Mutations in a minibinder against a lipocalin-like domain-containing protein

The site on this lipocalin-like domain-containing protein asks a binder to cover oily side chains while accommodating the charges beside them. Methionine, valine, leucine and phenylalanine lie among acidic residues, arginines and backbone groups available for hydrogen bonding. All structures and binding effects described here are inferred by computation, and none has been observed experimentally.

Target sequence: MKSTYLAMAVLGTAVATMAATPPTDFSGIWEFDAAQSKNVGMMGQAKITTTITQSKTEVIVDDASVFNGEAGQQHTVYDLEGKPTPNTLVMAGPATARSHWDGTRLVTEWESAGSIAGTTVKRTETRYLSADGRTMFVESSRAGREPMVMVFDREK

Starting binder, a 64-residue minibinder: MDLEDYEDQASLLLDFFFSADGKKKATEEEVKKKMSEFVKYYKTPKAREAAKKVAEKLLKRQSQ

Predicted structure:
């Protein structure tokens, strides 16, 4: 009297799942085009060079800015697989970027602590390219407001 | 623009021109200069109020 077991212990080979190729590649060196930008206010007087390094899982954005002869810089990191990414911004301090693809557009929700303890500030950023890939658009908006649109031209 | 819009624009300006990596802090003089340029650009009472609030927030955070 023996029970027959069909339990096959297949140690599943964990196929290392390679990240899917992102629908858009933002890599490059970009120059801010204030004349084509919208609602940028005073930032329209700045010269901004944006260097983007992108992998299958990450976008790294390095901004080099000059305004009134004074140089500045900003560094931001985005995860392309939906994970939250910690960042540190000058005004917001610790800030979390959560990104997802809407077709070929990278939509990022930024979240940081508000001015009043226990509150949060949230912003939506949308990054995308023109059809020929030589222009990048970065839209920033709050609900019910017309977005700021920063336009960048590919240098190389 | 309402006050919140001005605060957003002032904050954006500071985010691009000062480092947050903790190795270099903006001095009070540098922040006030940048906010003075902001106020000269927009020229409204709300812009002046926003610049003041934003500058105080940054300098307070850096003093911690």
């Amino acid at each position: 009297m023996k029970s027959t077991y069909l339990a096959m212990a297949v140690l599943g080979t964990a196929v290392a799942t390679m990240a899917a190729t992102p629908p858009t590649d933002f890599s490059g060196i970009w120059e801010f085009d204030a004349a084509q930008s919208k609602n940028v206010g005073m930032m329209g007087q700045a010269k901004i060079t944006t260097t983007i390094t992108q992998s299958k899982t990450e976008v790294i954005v390095d901004d080099a800015s000059v305004f009134n002869g004074e140089a500045g810089q900003q560094h931001t990191v985005y995860d392309l697989e939906g994970k939250p990414t910690p960042n540190t911004l000058v005004m917001a301090g610790p800030a979390t970027a959560r990104s997802h693809w809407d077709g070929t557009r990278l939509v990022t929700e930024w979240e940081s602590a508000g001015s009043i303890a226990g509150t949060t500030v949230k912003r939506t950023e949308t990054r995308y390219l023109s059809a020929d890939g030589r222009t990048m658009f970065v839209e920033s908006s709050r609900a019910g407001r017309e977005p700021m649109v920063m336009v960048f031209d590919r240098e190389k | 623009m309402d006050l919140e819009d001005y605060e957003d624009q002032a904050s954006l300006l500071l985010d691009f021109f000062f480092s947050a990596d903790g190795k270099k802090k903006a001095t009070e003089e540098e922040v006030k200069k940048k906010m003075s340029e902001f106020v000269k650009y927009y020229k409204t009472p709300k812009a002046r109020e926003a610049a003041k609030k934003v500058a105080e927030k940054l300098l307070k955070r850096q003093s911690q």

In the starting complex, the binder's first helix runs from target R142 and R145 past M91 and M43 to the strand carrying D63 and F67. Its second helix meets target M42, F67 and E70, and its third lies against target V90 and M91. Each mutant is built from the running best, initially the starting binder, and compared with it.

The first mutant, S19F, in the loop after the first helix, has a negative predicted effect and is set aside. The serine only grazes target V90, whereas the phenylalanine rests on target Q73. Binder F16 exchanges its backbone hydrogen bond to target Q73 for one to S65, and binder A20 leaves target T88, suggesting that the bulky ring displaces its neighbors.

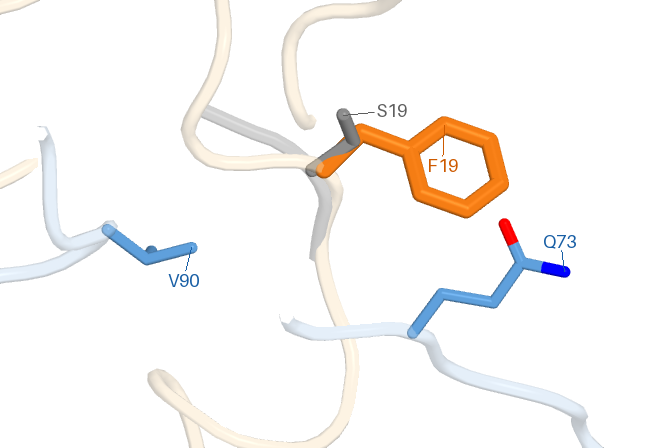
S19F with target Q73 and V90, showing the old side chain in gray, the new one in orange and target residues in blue. Throughout, dashed lines are the polar contacts of just the one model drawn; a bond that most other predictions lack is treated as absent in the text.

F16R, in the first helix, is predicted to boost binding and becomes the running best. The phenylalanine lies against target M43, I48, M150 and the acidic D63. Arginine gives up M150 but keeps M43, I48 and the backbone hydrogen bond to target Q73, and it forms a salt bridge with D63. It probably suits this mixed patch because its hydrocarbon stem can meet the oily residues while its positive tip pairs with the acid.

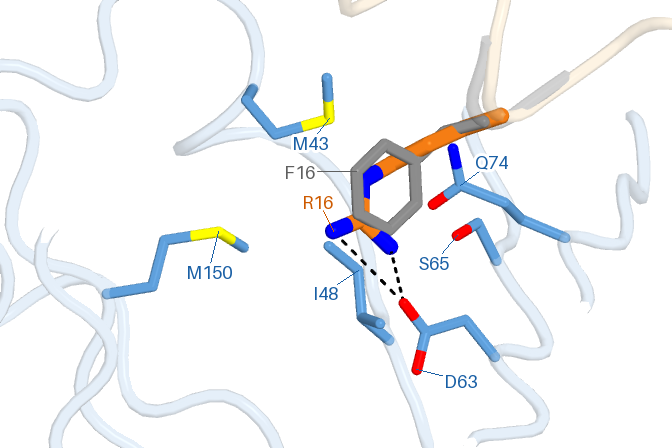
F16R with target M43, I48, D63, S65, Q74 and M150.

The mutant combining F17M, A20P, K34L and V54A is more likely to bind, by the model, and all four mutations are carried forward. M17 leaves target S65 and V66, keeps F67, A71 and G72, and reaches E70. P20 covers target T88, L89 and V90 as alanine did, and may stiffen the loop. Position 34, in the second helix, trades a salt bridge with target E70 for nonpolar contact with F67, while A54, in the third, largely withdraws from target M91. Binder D15 and K24 gain hydrogen bonds to target Q74 and A71, respectively. This comparison cannot apportion the credit.

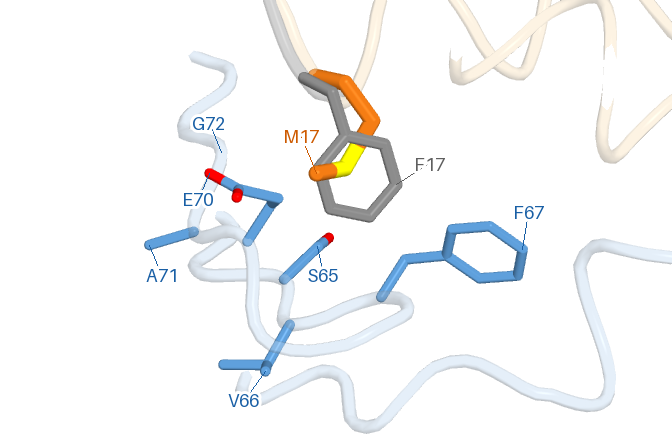
F17M with target S65, V66, F67, E70, A71 and G72.

With the loop mutation K24F, predicted affinity falls sharply, and the running best stands. Phenylalanine cannot donate the lysine's hydrogen bond to the backbone of target A71 and settles on target Q73 instead. Binder D15 also loses target Q74 and L89, so the cost may lie in how the ring resettles the surrounding interface.

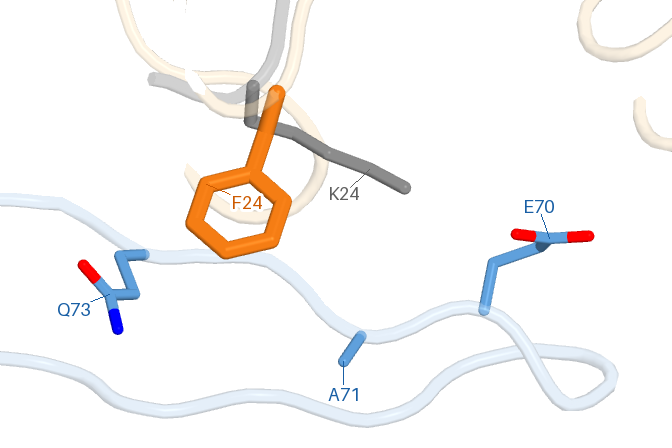
K24F with target E70, A71 and Q73.

R61L, in the third helix, is predicted to diminish binding greatly and is not adopted. The arginine hydrogen-bonds to the backbone of target V90 and M91, while the leucine lies against target S115. Binder D15 loses its packing against target M91, and binder R16 leaves target I48. These distant changes suggest that the binder sits differently in this mutant, so the lost hydrogen bonds may not be the whole explanation.

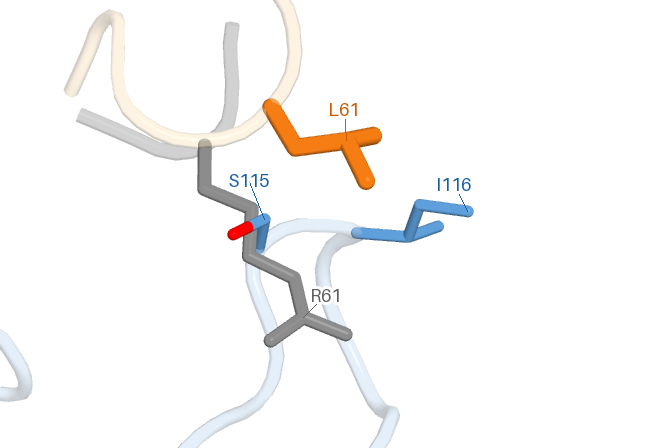
R61L with target S115 and I116, with the old binder superimposed on the new pose.

Pairing E37N with A54Y has a strongly negative predicted effect, and neither is kept. Position 37 only brushes target M42, F67 and N68 with either side chain. Y54 restores packing against target M91, but binder D15 loses its own packing there and its hydrogen bond to target Q74. The tyrosine may crowd this region, although its effect cannot be separated from that of E37N.

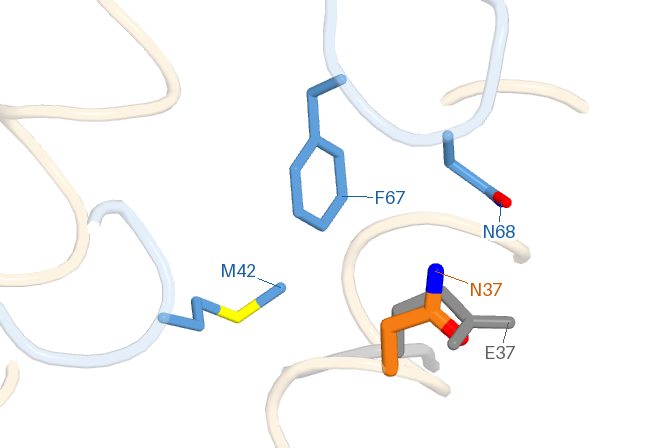
E37N with target M42, F67 and N68.

D8E, in the first helix, leaves predicted affinity essentially unchanged, so D8 stays. The longer acid keeps the salt bridge with target R123 and also reaches target R142, while binder L12 loses target R123 and binder D15 loses target Q74. Either acid appears adequate beside these arginines.

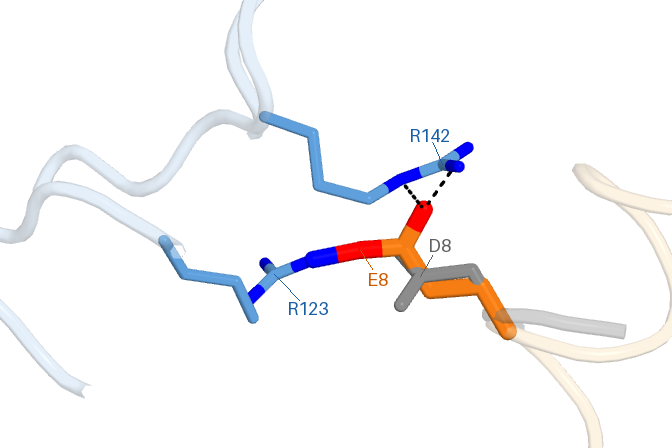
D8E with target R123 and R142.

The mutant with S11L and L13Y is far less likely to bind, by the model, and is discarded. In the running best, these first-helix positions touch target M91 and M42, respectively. The mutant cannot be placed reliably on the target, so its contacts are unknown. Both side chains grow, making crowding a possible but unconfirmed cause.

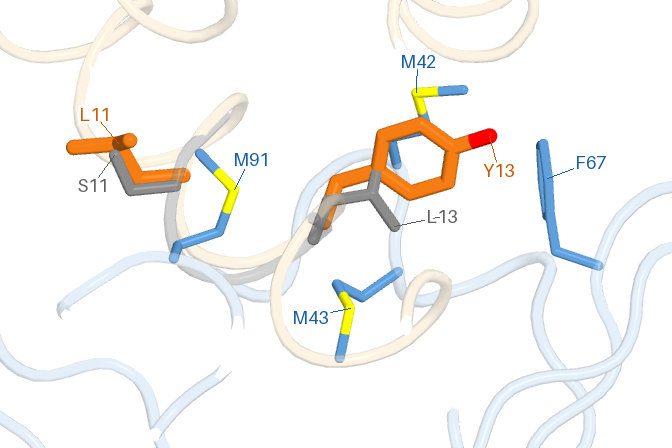
L13Y and S11L with target M42, M43, F67 and M91.

The reversion M17F has a roughly neutral predicted effect, and methionine is retained. Both residues cover target F67, A71 and G72, with methionine extending to E70 and phenylalanine to S65 and V66. The position seems to accept either large nonpolar side chain, which argues that F17M contributed little to the earlier gain.

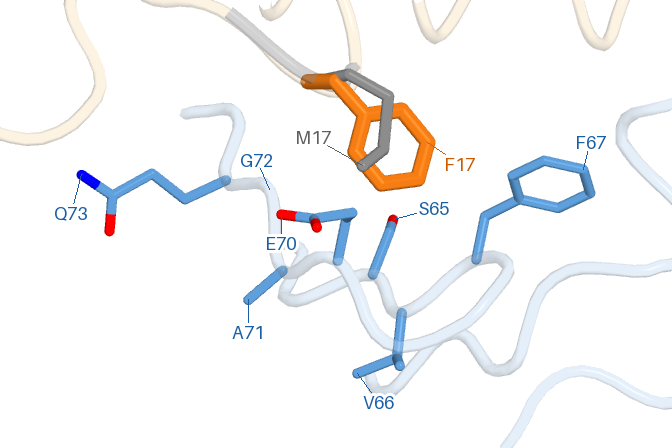
M17F with target S65, V66, F67, E70, A71, G72 and Q73.

Predicted affinity falls steeply for E4I with L58N, and the running best is unchanged. E4 forms salt bridges with target R142 and R145, and L58 rests on target V90 and M91. The mutant has no dependable modelled position. It removes an acid from a basic patch and puts a polar amide at an oily one, and either mismatch could be responsible.

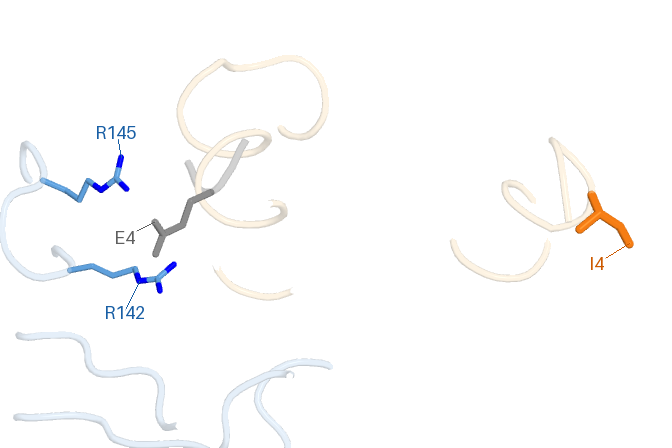
E4I with target R142 and R145, with the mutant superimposed on the earlier design's pose.

G22Q together with R61L is predicted to boost binding, and this mutant becomes the running best. Loop position 22 has no persistent target contact as either glycine or glutamine. L61 gives up the arginine's backbone hydrogen bonds and only skims target V90 and M91, and binder K24 loses its bond to target A71, so neither interaction is indispensable. Because R61L alone lowers predicted affinity in the same background, G22Q makes the difference in this pairing. The contacts do not explain why, though replacing a flexible glycine could restrain the loop.

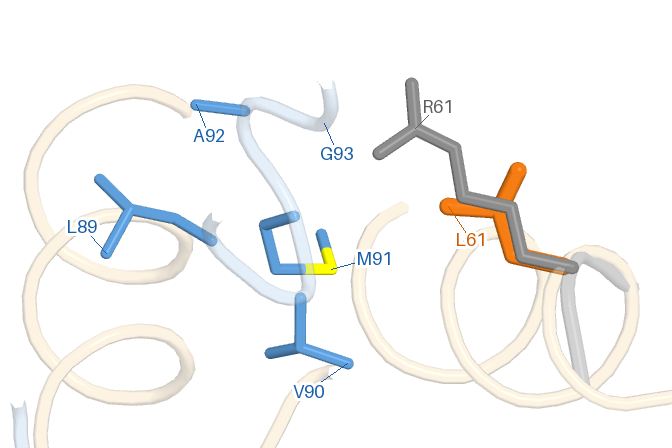
R61L with target L89, V90, M91, A92 and G93.

Combining L13V, R16K, E37N and L58F is predicted to diminish binding severely, and none of them is retained. K16 keeps the salt bridge with target D63 and contact with M43, but exchanges I48 and the backbone bond to Q73 for interactions with Q74. V13 adds target M43 to M42, N37 still touches target F67, and F58 still covers target V90 and M91. Preserving the charge at position 16 is thus not enough to sustain this mutant, although no single mutation can be blamed.

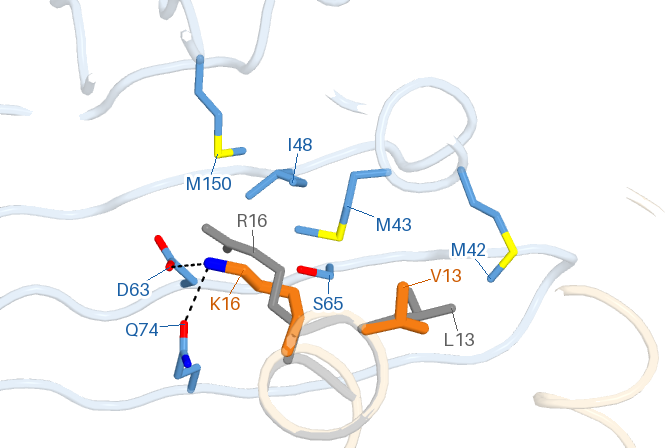
R16K and L13V with target M42, M43, I48, D63, S65, Q74 and M150.

For S11Y with L14E, the predicted effect is large and negative, and the pair is dropped. Both original residues touch target M91 from the first helix, and no trustworthy arrangement emerges for the mutant. Plausibly the methionine's surroundings tolerate the added bulk at position 11 poorly, or the new charge at position 14, or both.

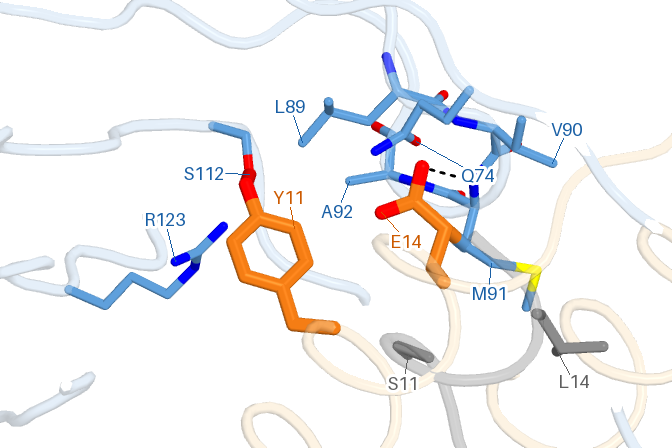
S11Y and L14E with target Q74, L89, V90, M91, A92, S112 and R123.

D2H with E37A makes the binder much less likely to bind, by the model, and is also left behind. Near the N terminus, H2 touches target R145 without the aspartate's salt bridge, while A37 is too short to keep the glutamate's packing on target F67. Binder D5 also loses its salt bridge with target R142. Weaker charge pairing and thinner coverage of F67 could each contribute.

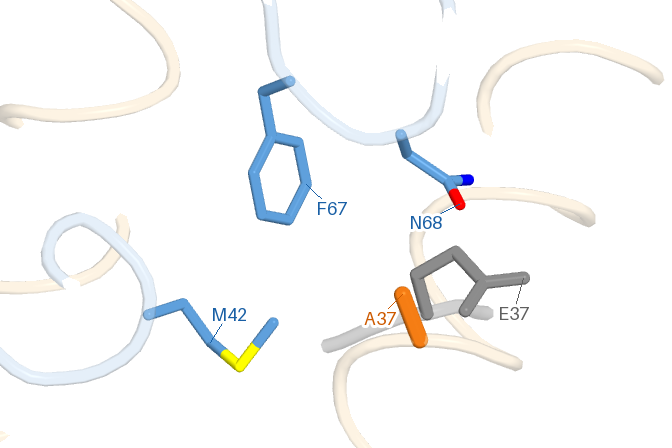
E37A with target M42, F67 and N68.

Reverting position 34 with L34K makes predicted affinity fall substantially, so leucine stays. The lysine regains its salt bridge with target E70 but gives up packing on target F67, and binder D5 and D8 lose contacts with target R142. Covering the aromatic ring appears more valuable here than the ion pair, perhaps because water competes for the charges. This single reversion supports K34L as a contributor to the earlier gain.

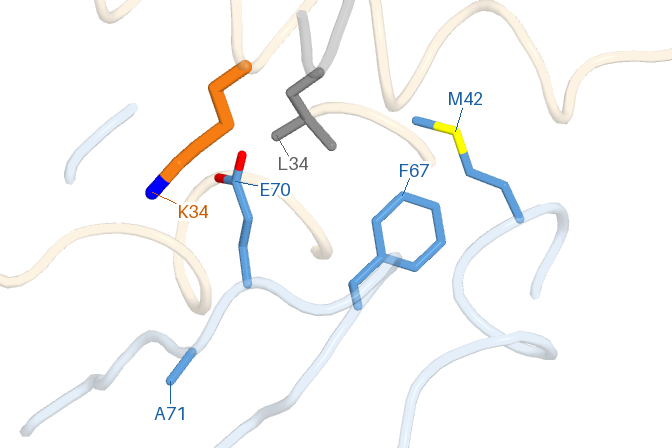
L34K with target M42, F67, E70 and A71.

S11D with L12W is predicted to diminish binding and is not taken forward. D11 still touches target M91, now bringing a charge against it. W12 leaves the leucine's partner, target R123, and spreads over target V40, M43, M148 and M150, while binder D15 loses target Q74 and L89. The wider nonpolar contact does not yield a net benefit in this pair.

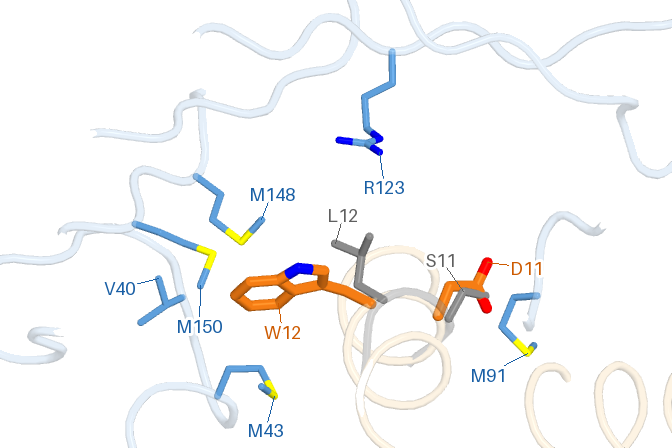
L12W and S11D with target V40, M43, M91, R123, M148 and M150.

The mutant carrying L12I, L13Y, A54L and K57Y has a heavily negative predicted effect, leaving the running best in place. Beforehand, L12 touches target R123, L13 touches target M42, A54 grazes target M91, and K57 both packs against M91 and hydrogen-bonds to its backbone. The mutant's placement is too uncertain to assign contacts. L13Y also appears in an earlier mutant with that problem, which makes it a suspect without isolating it.

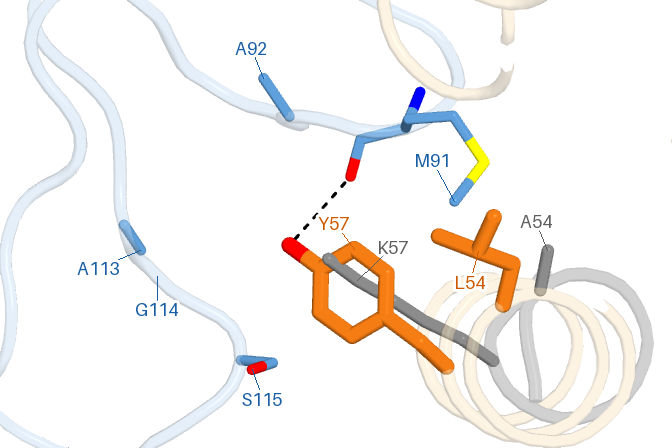
K57Y and A54L with target M91, A92, A113, G114 and S115.

Y41F, in the second helix, lowers predicted affinity, and tyrosine is kept. Both rings lie against target G41, M42 and Q45, so the contacts do not account for the difference. The hydroxyl seems to matter, although no hydrogen bond from it to the target is identified.

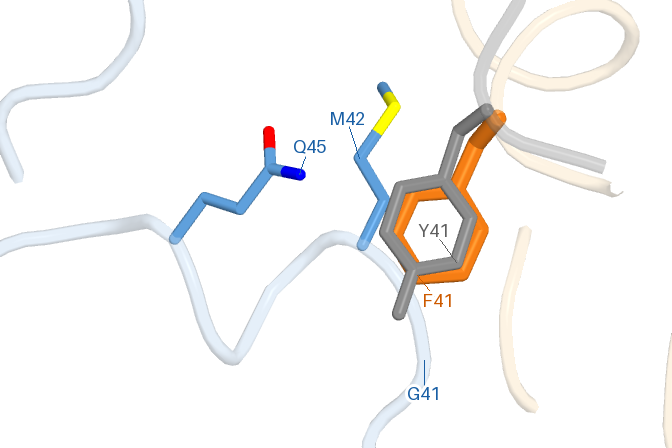
Y41F with target G41, M42 and Q45.

Together, D5N, L12F, P20F and L34F leave the binder far less likely to bind, by the model, and are not adopted. N5 replaces salt bridges to target R142 and R145 with a hydrogen bond to R145. F12 adds target M43 and M148 to R123, but F20 loses target L89, and F34 leaves target F67 and scarcely reaches N68. The loss at F67 echoes L34K, though any of the four mutations may contribute.

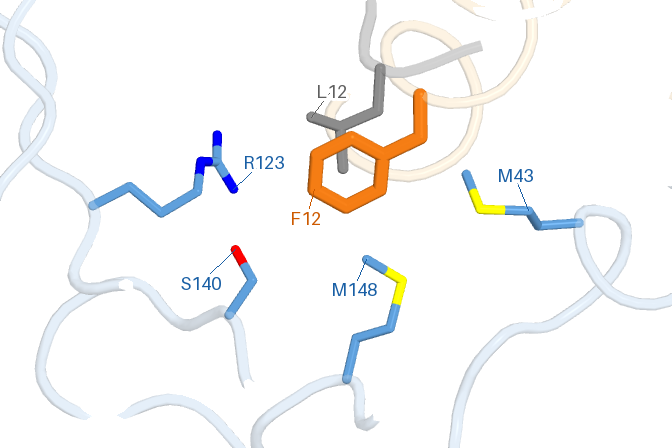
L12F with target M43, R123, S140 and M148.

The best design overall is the G22Q and R61L mutant, which also inherits F16R, F17M, A20P, K34L and V54A. Its predicted affinity is far above that of the starting binder, and its interface is modelled with confidence.

Final binder: MDLEDYEDQASLLLDRMFSPDQKKKATEEEVKKLMSEFVKYYKTPKAREAAKKAAEKLLKLQSQ

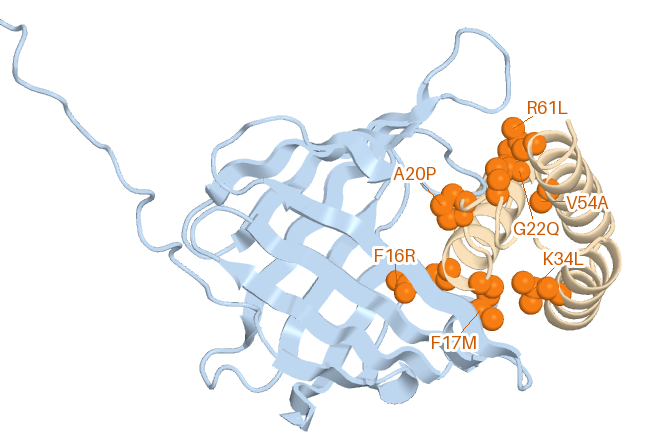
The final complex, with the target in pale blue, the binder in pale orange and side chains that differ from the start as orange spheres.

Against this target, the predictions most clearly favor arginine at binder position 16, spanning target M43, I48 and D63, and leucine at 34, covering target F67. They prefer tyrosine to phenylalanine at 41, beside target M42, and accept methionine or phenylalanine at 17. Leucine at 61 is favored only in company with glutamine at 22.

Support for the remaining positions comes mostly from contacts and combined mutations. The predictions favor acids at binder positions 2, 4, 5 and 8, facing target R123, R142 and R145, with either acid serving at 8. Around target L89, V90 and M91, they favor a small S11, nonpolar L14, P20 and L58, and backbone hydrogen bonds from D15 and K57. They disfavor phenylalanine at loop positions 19 and 24, lysine at 34, and the tested combinations that enlarge positions 11 to 13 or remove the N-terminal acids.